User: The target is a DUF6894 domain-containing protein from an unclassified Methylobacterium.

Target sequence: MPRFYFDFQTDSLRLDDEEGFEWESLETGRREALRTLGEIAKEALSKGNEQTLNASIRDVDGRVAYTATVTVTGTWHQASIEPVSRPRERG

Starting antibody Fv, numbered sequentially along each chain: VH: EVQLLESGGGLVQPGGSLRLSCAASGLKFELYYMTWVRQAPGKGLEWVSGISMLGSFAYYADSVKGRFTISRDNSKNTLYLQMNSLRAEDTAVYYCAKTMLIFDSASYWGQGTLVTVSS VL: DIQMTQSPSSLSASVGDRVTITCRSSQGIDYYLAWYQQKPEKAPQSLIYAAHNLRSGVPSRFSGSGSGTDFTLTISNLQPEDFATYYCQQDLSYPGTFGGGTKVEIK

Structure prediction before any mutation:
Amino acid sequence: MPRFYFDFQTDSLRLDDEEGFEWESLETGRREALRTLGEIAKEALSKGNEQTLNASIRDVDGRVAYTATVTVTGTWHQASIEPVSRPRERG
Amino acid sequence: EVQLLESGGGLVQPGGSLRLSCAASGLKFELYYMTWVRQAPGKGLEWVSGISMLGSFAYYADSVKGRFTISRDNSKNTLYLQMNSLRAEDTAVYYCAKTMLIFDSASYWGQGTLVTVSS
Amino acid sequence: DIQMTQSPSSLSASVGDRVTITCRSSQGIDYYLAWYQQKPEKAPQSLIYAAHNLRSGVPSRFSGSGSGTDFTLTISNLQPEDFATYYCQQDLSYPGTFGGGTKVEIK
């Protein structure tokens, strides 16, 4: 059976799969890559308003057969009047 | 190479508490779900608890729910199991295990730590 | 919870034999099934993931097959180091339940 490799990338992390996964078709690989990407995204939602998560599937020759991207974008719609970024000096 | 080393087992009375630790090395710890699996003397494997990569989600077998708490400290590459209200049937070797990257089955196991609950 | 029924609970075999161990889930689990080997007084070791994928370093005499609810671990040309207890585990959903184990003993 052909072997495929699953790579994942977030804004702060990169993981290149070295073990791989043997299956008869890329459709199984696509499904597992998306399932895993969803689990990573599930935790990433607690970390901020913007995240980009990438998954790719490579064959044994390093050719990319599939890629997927999840983008999380959040926007505040209520602006602060004045952000306080440091303590005031006395006097 | 991946190494998992459990500690914190021992003899405890029913109703007592223990905290197990699993020190991990040779891996990017925060990329993997971690699990605890136990084995009572002469018995099979029983899944106990699992925790997501950043600790946002924790899962428990019904037999331990409400008594055990799984946690992790990714800055220390360490997994924990807080065991409260211990019972005789909790007597087992406790293994920590790292999942695979894209599957929730174990890829590496520690050597285990023995917990004995008896009067 | 998904129950995993493993059979037989034990078997006796000779070196060179072909042995077959079965695992049945109480509901469909697609290919989300792993096999483990455990020798006495040792931690389990992972053999197979996703029903038929051998872990690195596992001898090719081990093979896994099946999908859905019925799964098989086959050991061809049984070797002395293969006398151990074997467990299946579903990893579709939590809790990731194990089968009851199959002890393979020397005849």

All structures and binding effects discussed here are inferred by computation, not observed.

The first trial is heavy S56E + light L92N. Heavy S56 hydrogen-bonds to target E43 through both side chain and backbone, while light L92 only grazes target R35. What happens?

Advisor: The pair is predicted to be neutral, so the starting design remains the reference, the best so far. Heavy E56 trades the side-chain bond to target E43 for a salt bridge with target K47, and the backbone of light N92 bonds to target R35. Gains and losses may cancel.

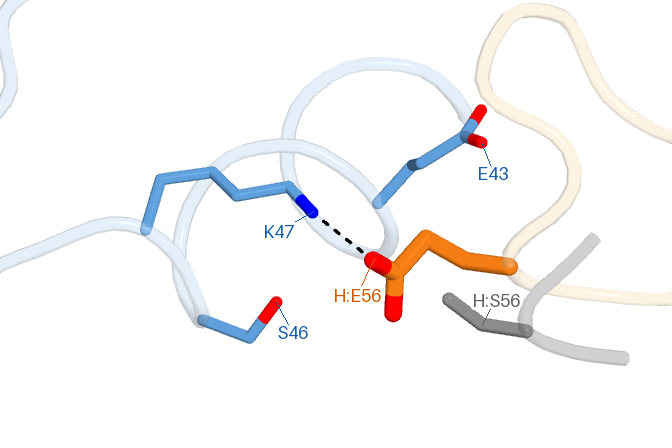
Heavy S56E near target E43, S46 and K47, with the old side chain gray, the new one orange and target residues blue. Only one of the repeated predictions is pictured each time, with dashes for its possible hydrogen bonds; the discussion ignores those that don't recur across predictions.

User: Heavy L31 rests against target L15. How does heavy L31A fare?

Advisor: It is superior by the score and becomes the reference. Alanine still reaches target L15. Elsewhere, heavy M100 meets target E19 and light Y49 bonds to target R3, while some other packing is lost. The smaller side chain may let the loops settle more comfortably.

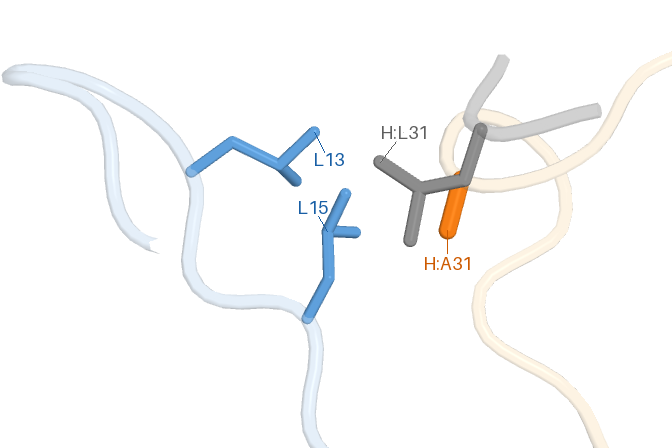
Heavy L31A beside target L13 and L15.

User: What about heavy G55F? The glycine's backbone bonds to target E43.

Advisor: This is predicted to be strongly deleterious. Phenylalanine keeps that bond and lies against target E43, A44 and K47, but heavy M53 and S56 lose their hydrogen bonds to target E43. The ring probably displaces a loop that cradles this glutamate.

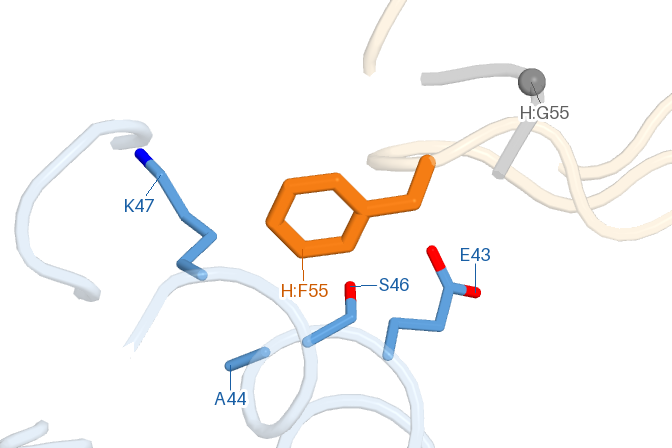
Heavy G55F with target E43, A44, S46 and K47, the old binder laid onto the new pose.

User: Next is heavy S56T + light Y31N. The serine bonds to target E43; the tyrosine contacts target W23 and T28 and bonds to target E32.

Advisor: The variant is inferior by the score. Threonine preserves the serine's contacts, whereas light N31 merely brushes target W23. Losing the tyrosine's reach is the likelier cause, though the changes are not separated.

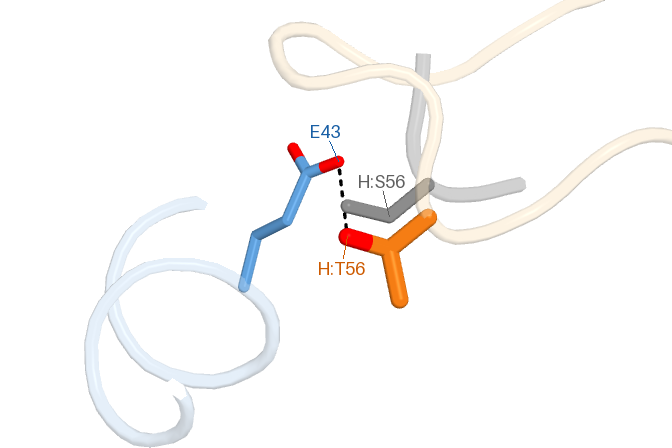
Heavy S56T beside target E43.

User: And heavy Y59R + heavy F103V? The tyrosine hardly reaches target K42, and the phenylalanine sits against target F21.

Advisor: Together they are predicted to be deleterious. Heavy R59 puts a positive charge near target K42, while heavy V103 still touches target F21. Charge repulsion, a smaller hydrophobic surface or both could be responsible.

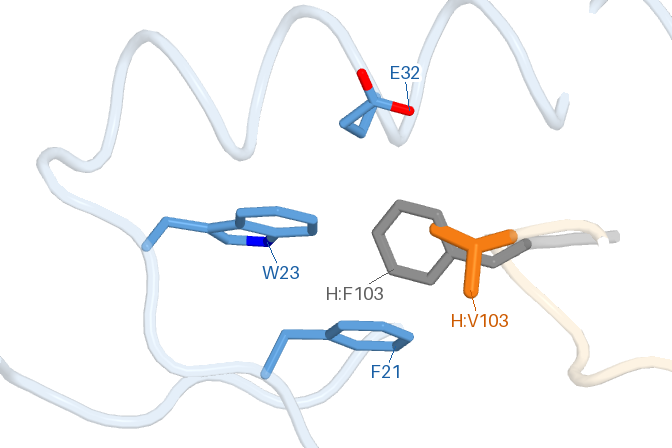
Heavy F103V with target F21, W23 and E32.

User: Light A50 also touches target F21. What does light A50T do?

Advisor: It is level by the score, so alanine stays. Threonine makes the same contact, and its hydroxyl apparently finds no partner on the target.

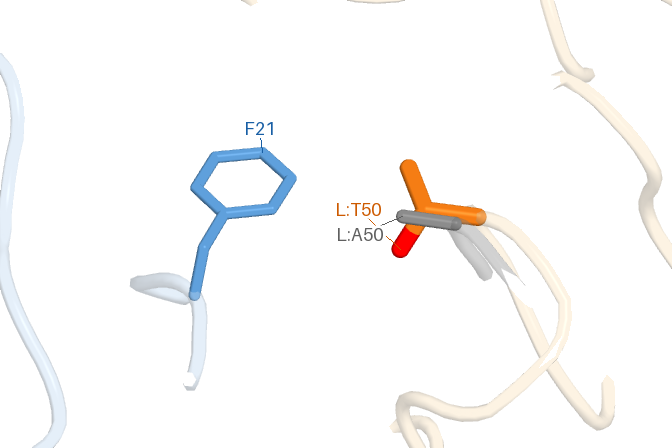
Light A50T beside target F21.

User: Consider light Y31H + light Y32L. Both tyrosines hydrogen-bond to target E32, and light Y31 also contacts target W23 and T28.

Advisor: By the score, this is inferior to the reference. Histidine keeps the bond and the contact with target W23 but loses target T28. Leucine has no polar side-chain group and scarcely meets target E32. A looser hold on this helix plausibly explains the decline.

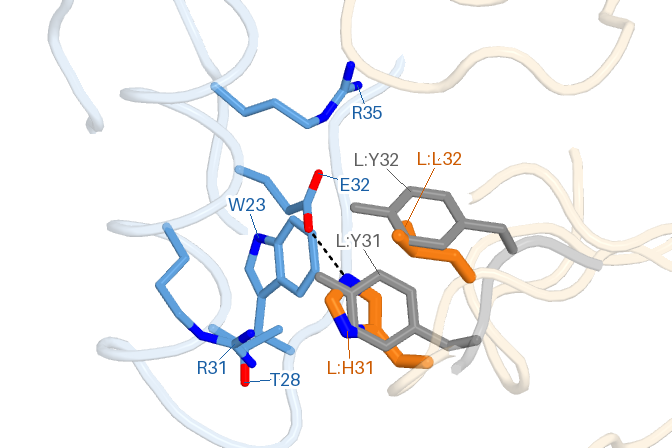
Light Y31H + light Y32L with target W23, T28, R31, E32 and R35.

User: Heavy S52 hydrogen-bonds to target E43. How does heavy S52T compare?

Advisor: The change is predicted to be neutral and is not kept. Threonine makes the same bond, although heavy F57 slips off target E43. The hydroxyl shared by serine and threonine seems sufficient here.

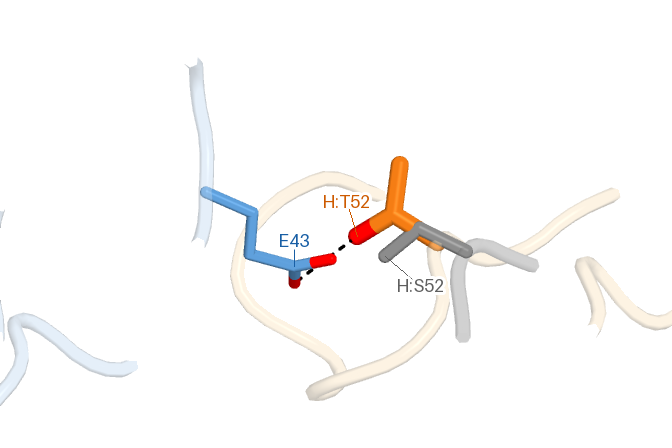
Heavy S52T beside target E43.

User: What of heavy G55Q + heavy S56R? Both original residues bond to target E43.

Advisor: That combination is predicted to be deleterious. Heavy Q55 loses the backbone bond. Heavy R56 keeps its own and adds a bond to target S46, but lacks the serine's side-chain bond to target E43. As with heavy G55F, a new contact apparently fails to repay a weakened network around the glutamate.

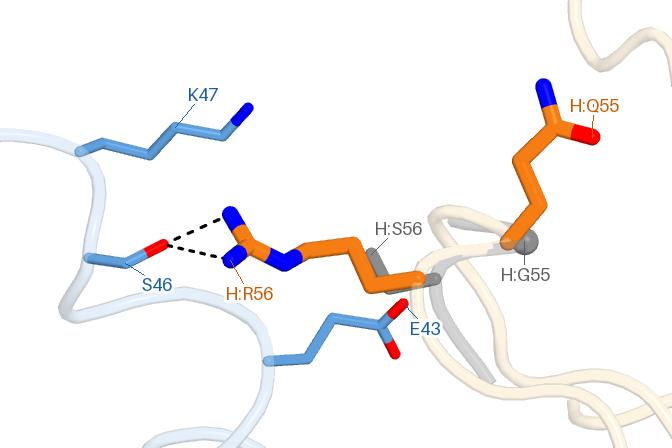
Heavy G55Q + heavy S56R with target E43, S46 and K47.

User: Now light Y31R + light Y32W, replacing the two tyrosines bonded to target E32.

Advisor: The result is far inferior by the score. Arginine touches target W23 and bonds to the backbone of target E22, and tryptophan lies against target W23 and E32. Neither bonds to target E32, which now has the like-charged light D30 nearby. Heavy-chain contacts with target L15, E19 and E39 also disappear, suggesting a wider shift in the fit.

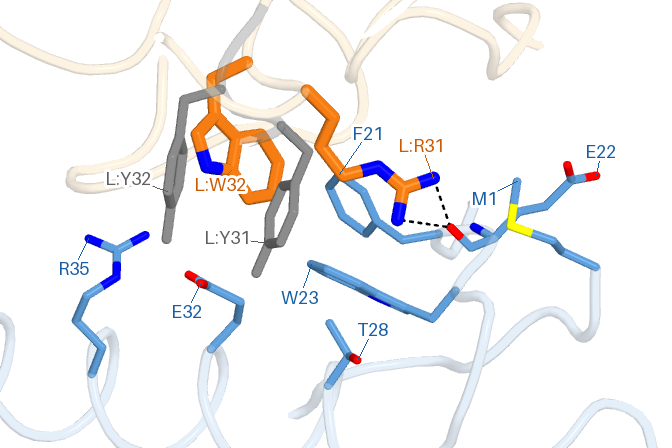
Light Y31R + light Y32W with target M1, F21, E22, W23, T28, E32 and R35.

User: How about heavy S56E + heavy F103L? The serine bonds to target E43, and the phenylalanine touches target F21.

Advisor: These are predicted to be neutral, leaving the reference unchanged. Heavy E56 retains the backbone bond, though its charge sits near that of target E43, and leucine maintains contact with target F21. Added light-chain packing against target M1 and F21 may offset the repulsion.

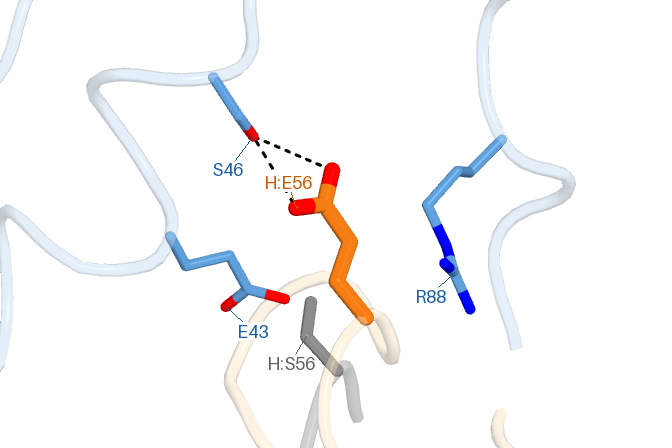
Heavy S56E with target E43, S46 and R88.

User: Next comes heavy M53S + heavy D104R. The methionine touches target I40 and bonds through its backbone to target E43. The aspartate has no lasting contact in the reference.

Advisor: The pair is predicted to be beneficial, and both changes enter the reference. Heavy S53 keeps the backbone bond but leaves target I40. Heavy R104 forms a salt bridge with target E39, despite lying near target R35. That bridge may outweigh the packing lost here and at heavy 100 to 102, but neither change is tested alone.

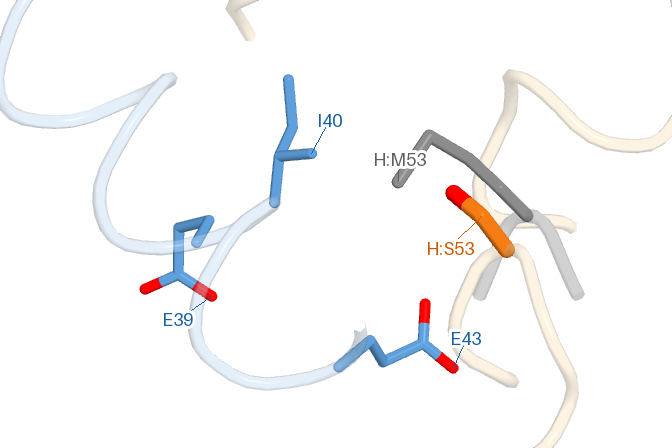
Heavy M53S with target E39, I40 and E43.

User: And heavy I102M + light Y49E? The isoleucine contacts target F6 and F8, with a backbone bond to target R35. The framework tyrosine bonds to the backbone of target G20.

Advisor: This design is superior by the score and takes over as the reference. Heavy M102 keeps the old contacts and adds target F21, E32 and T36, while light E49 only skims target F21. Light H52 and S56 gain contacts with target W23 and E19, respectively. Flexible methionine may better fill the space between strand and helix, although the credit belongs to the pair.

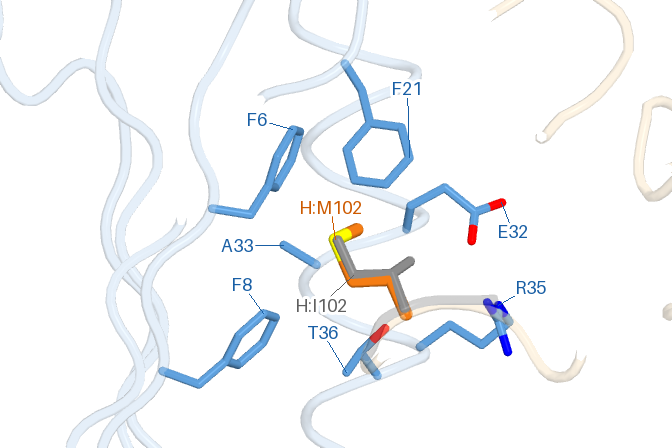
Heavy I102M with target F6, F8, F21, E32, A33, R35 and T36.

User: What follows from heavy K28T + heavy M102L? The lysine lies along target L13 and L15 and bonds to the backbone of target R14; the methionine has the contacts just described.

Advisor: The variant is inferior by the score. Threonine loses the bond and most of the packing, and leucine no longer reaches target E32. Both side chains are shorter than those they replace, so lost reach at either site could matter.

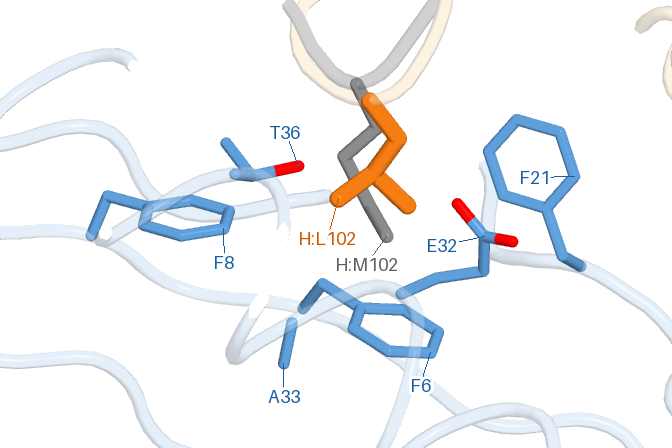
Heavy M102L with target F6, F8, F21, E32, A33 and T36.

User: Light D30 has no persistent target contact in the reference. What about light D30E?

Advisor: It is predicted to be neutral, so aspartate stays. Glutamate forms a salt bridge with target R31, but the cost of shedding water and fixing a flexible side chain may cancel the gain.

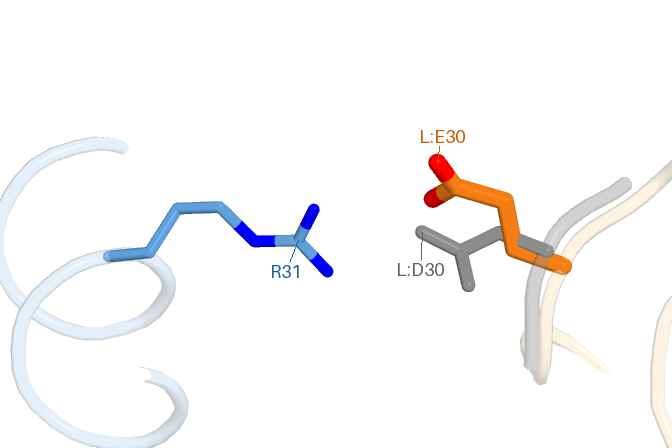
Light D30E beside target R31.

User: What does heavy M102L do alone? The methionine nestles among target F6, F8, F21, E32 and T36, its backbone bonded to target R35.

Advisor: It is predicted to be deleterious. Leucine loses target E32 and the backbone bond, while light A50 and H52 part from target W23. Methionine's long, unbranched shape seems to matter beyond its hydrophobicity. This change could also account for the decline seen when it accompanies heavy K28T.

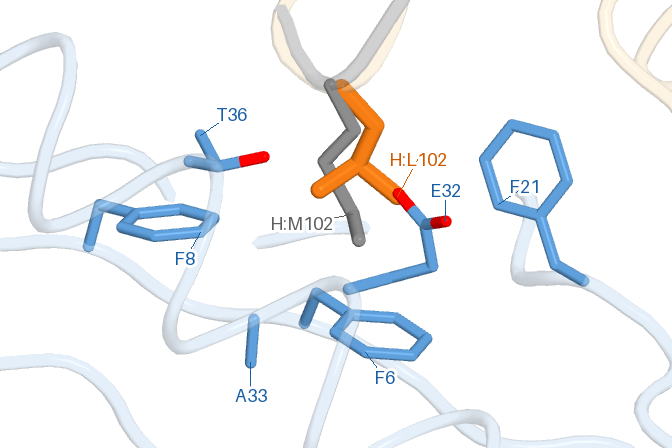
Heavy M102L among target F6, F8, F21, E32, A33 and T36.

User: Heavy F57 leans on target K42 and E43. How does heavy F57D turn out?

Advisor: It is about even by the score and is not carried forward. Aspartate makes no stable target contact, which suggests that the ring's packing contributes little.

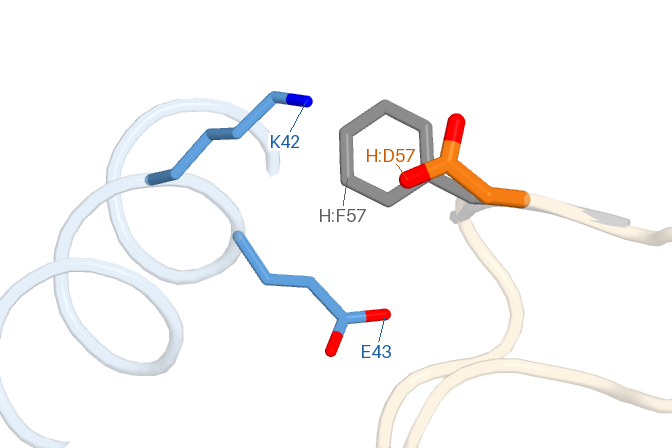
Heavy F57D with target K42 and E43.

User: Heavy A31 touches target L15. What about heavy A31S?

Advisor: This is predicted to be strongly deleterious. Serine still touches target L15, as heavy Y32 now does, but light H52 loses target M1, E22 and W23. A hydroxyl may be unwelcome beside the target's leucine, though the local contacts do not explain so large an effect.

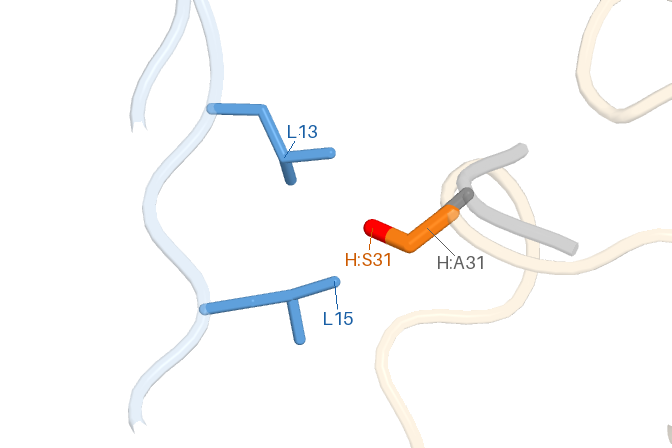
Heavy A31S beside target L13 and L15.

User: Which design is best overall?

Advisor: It carries heavy L31A + heavy M53S + heavy I102M + heavy D104R + light Y49E. It is far superior to the start by the score, and its interface is predicted with confidence.

Final sequence: VH: EVQLLESGGGLVQPGGSLRLSCAASGLKFEAYYMTWVRQAPGKGLEWVSGISSLGSFAYYADSVKGRFTISRDNSKNTLYLQMNSLRAEDTAVYYCAKTMLMFRSASYWGQGTLVTVSS VL: DIQMTQSPSSLSASVGDRVTITCRSSQGIDYYLAWYQQKPEKAPQSLIEAAHNLRSGVPSRFSGSGSGTDFTLTISNLQPEDFATYYCQQDLSYPGTFGGGTKVEIK

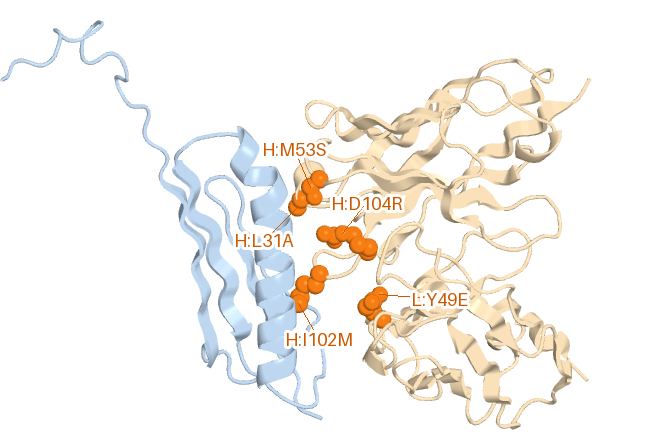
The whole final complex, with the target pale blue, the binder pale orange and side chains that differ from the start as orange spheres.

User: What does this target want from a binder?

Advisor: The predictions favor hydrophobic side chains at heavy 100 to 103 against target F6, F8, L15, F21 and W23, with methionine preferred to leucine at heavy 102. Beside target L15, heavy 31 does best small and nonpolar: alanine surpasses both leucine and serine.

They also favor partners for the target's helical glutamates. Light Y31 and Y32 offer rings and hydrogen bonds to target E32. Heavy R104 pairs with target E39, though its benefit appears only jointly with heavy S53. Heavy 52 to 56 surround target E43 with backbone and hydroxyl hydrogen bonds, with glycine preferred at heavy 55. There is more latitude at heavy 56 and 57 and light 30 and 50, and an added salt bridge does not by itself ensure better predicted binding.

The predictions argue against bulk at heavy 55, serine at heavy 31 and replacing the light tyrosine pair. More generally, they disfavor new contacts that cost several of the hydrogen bonds around target E32 or E43.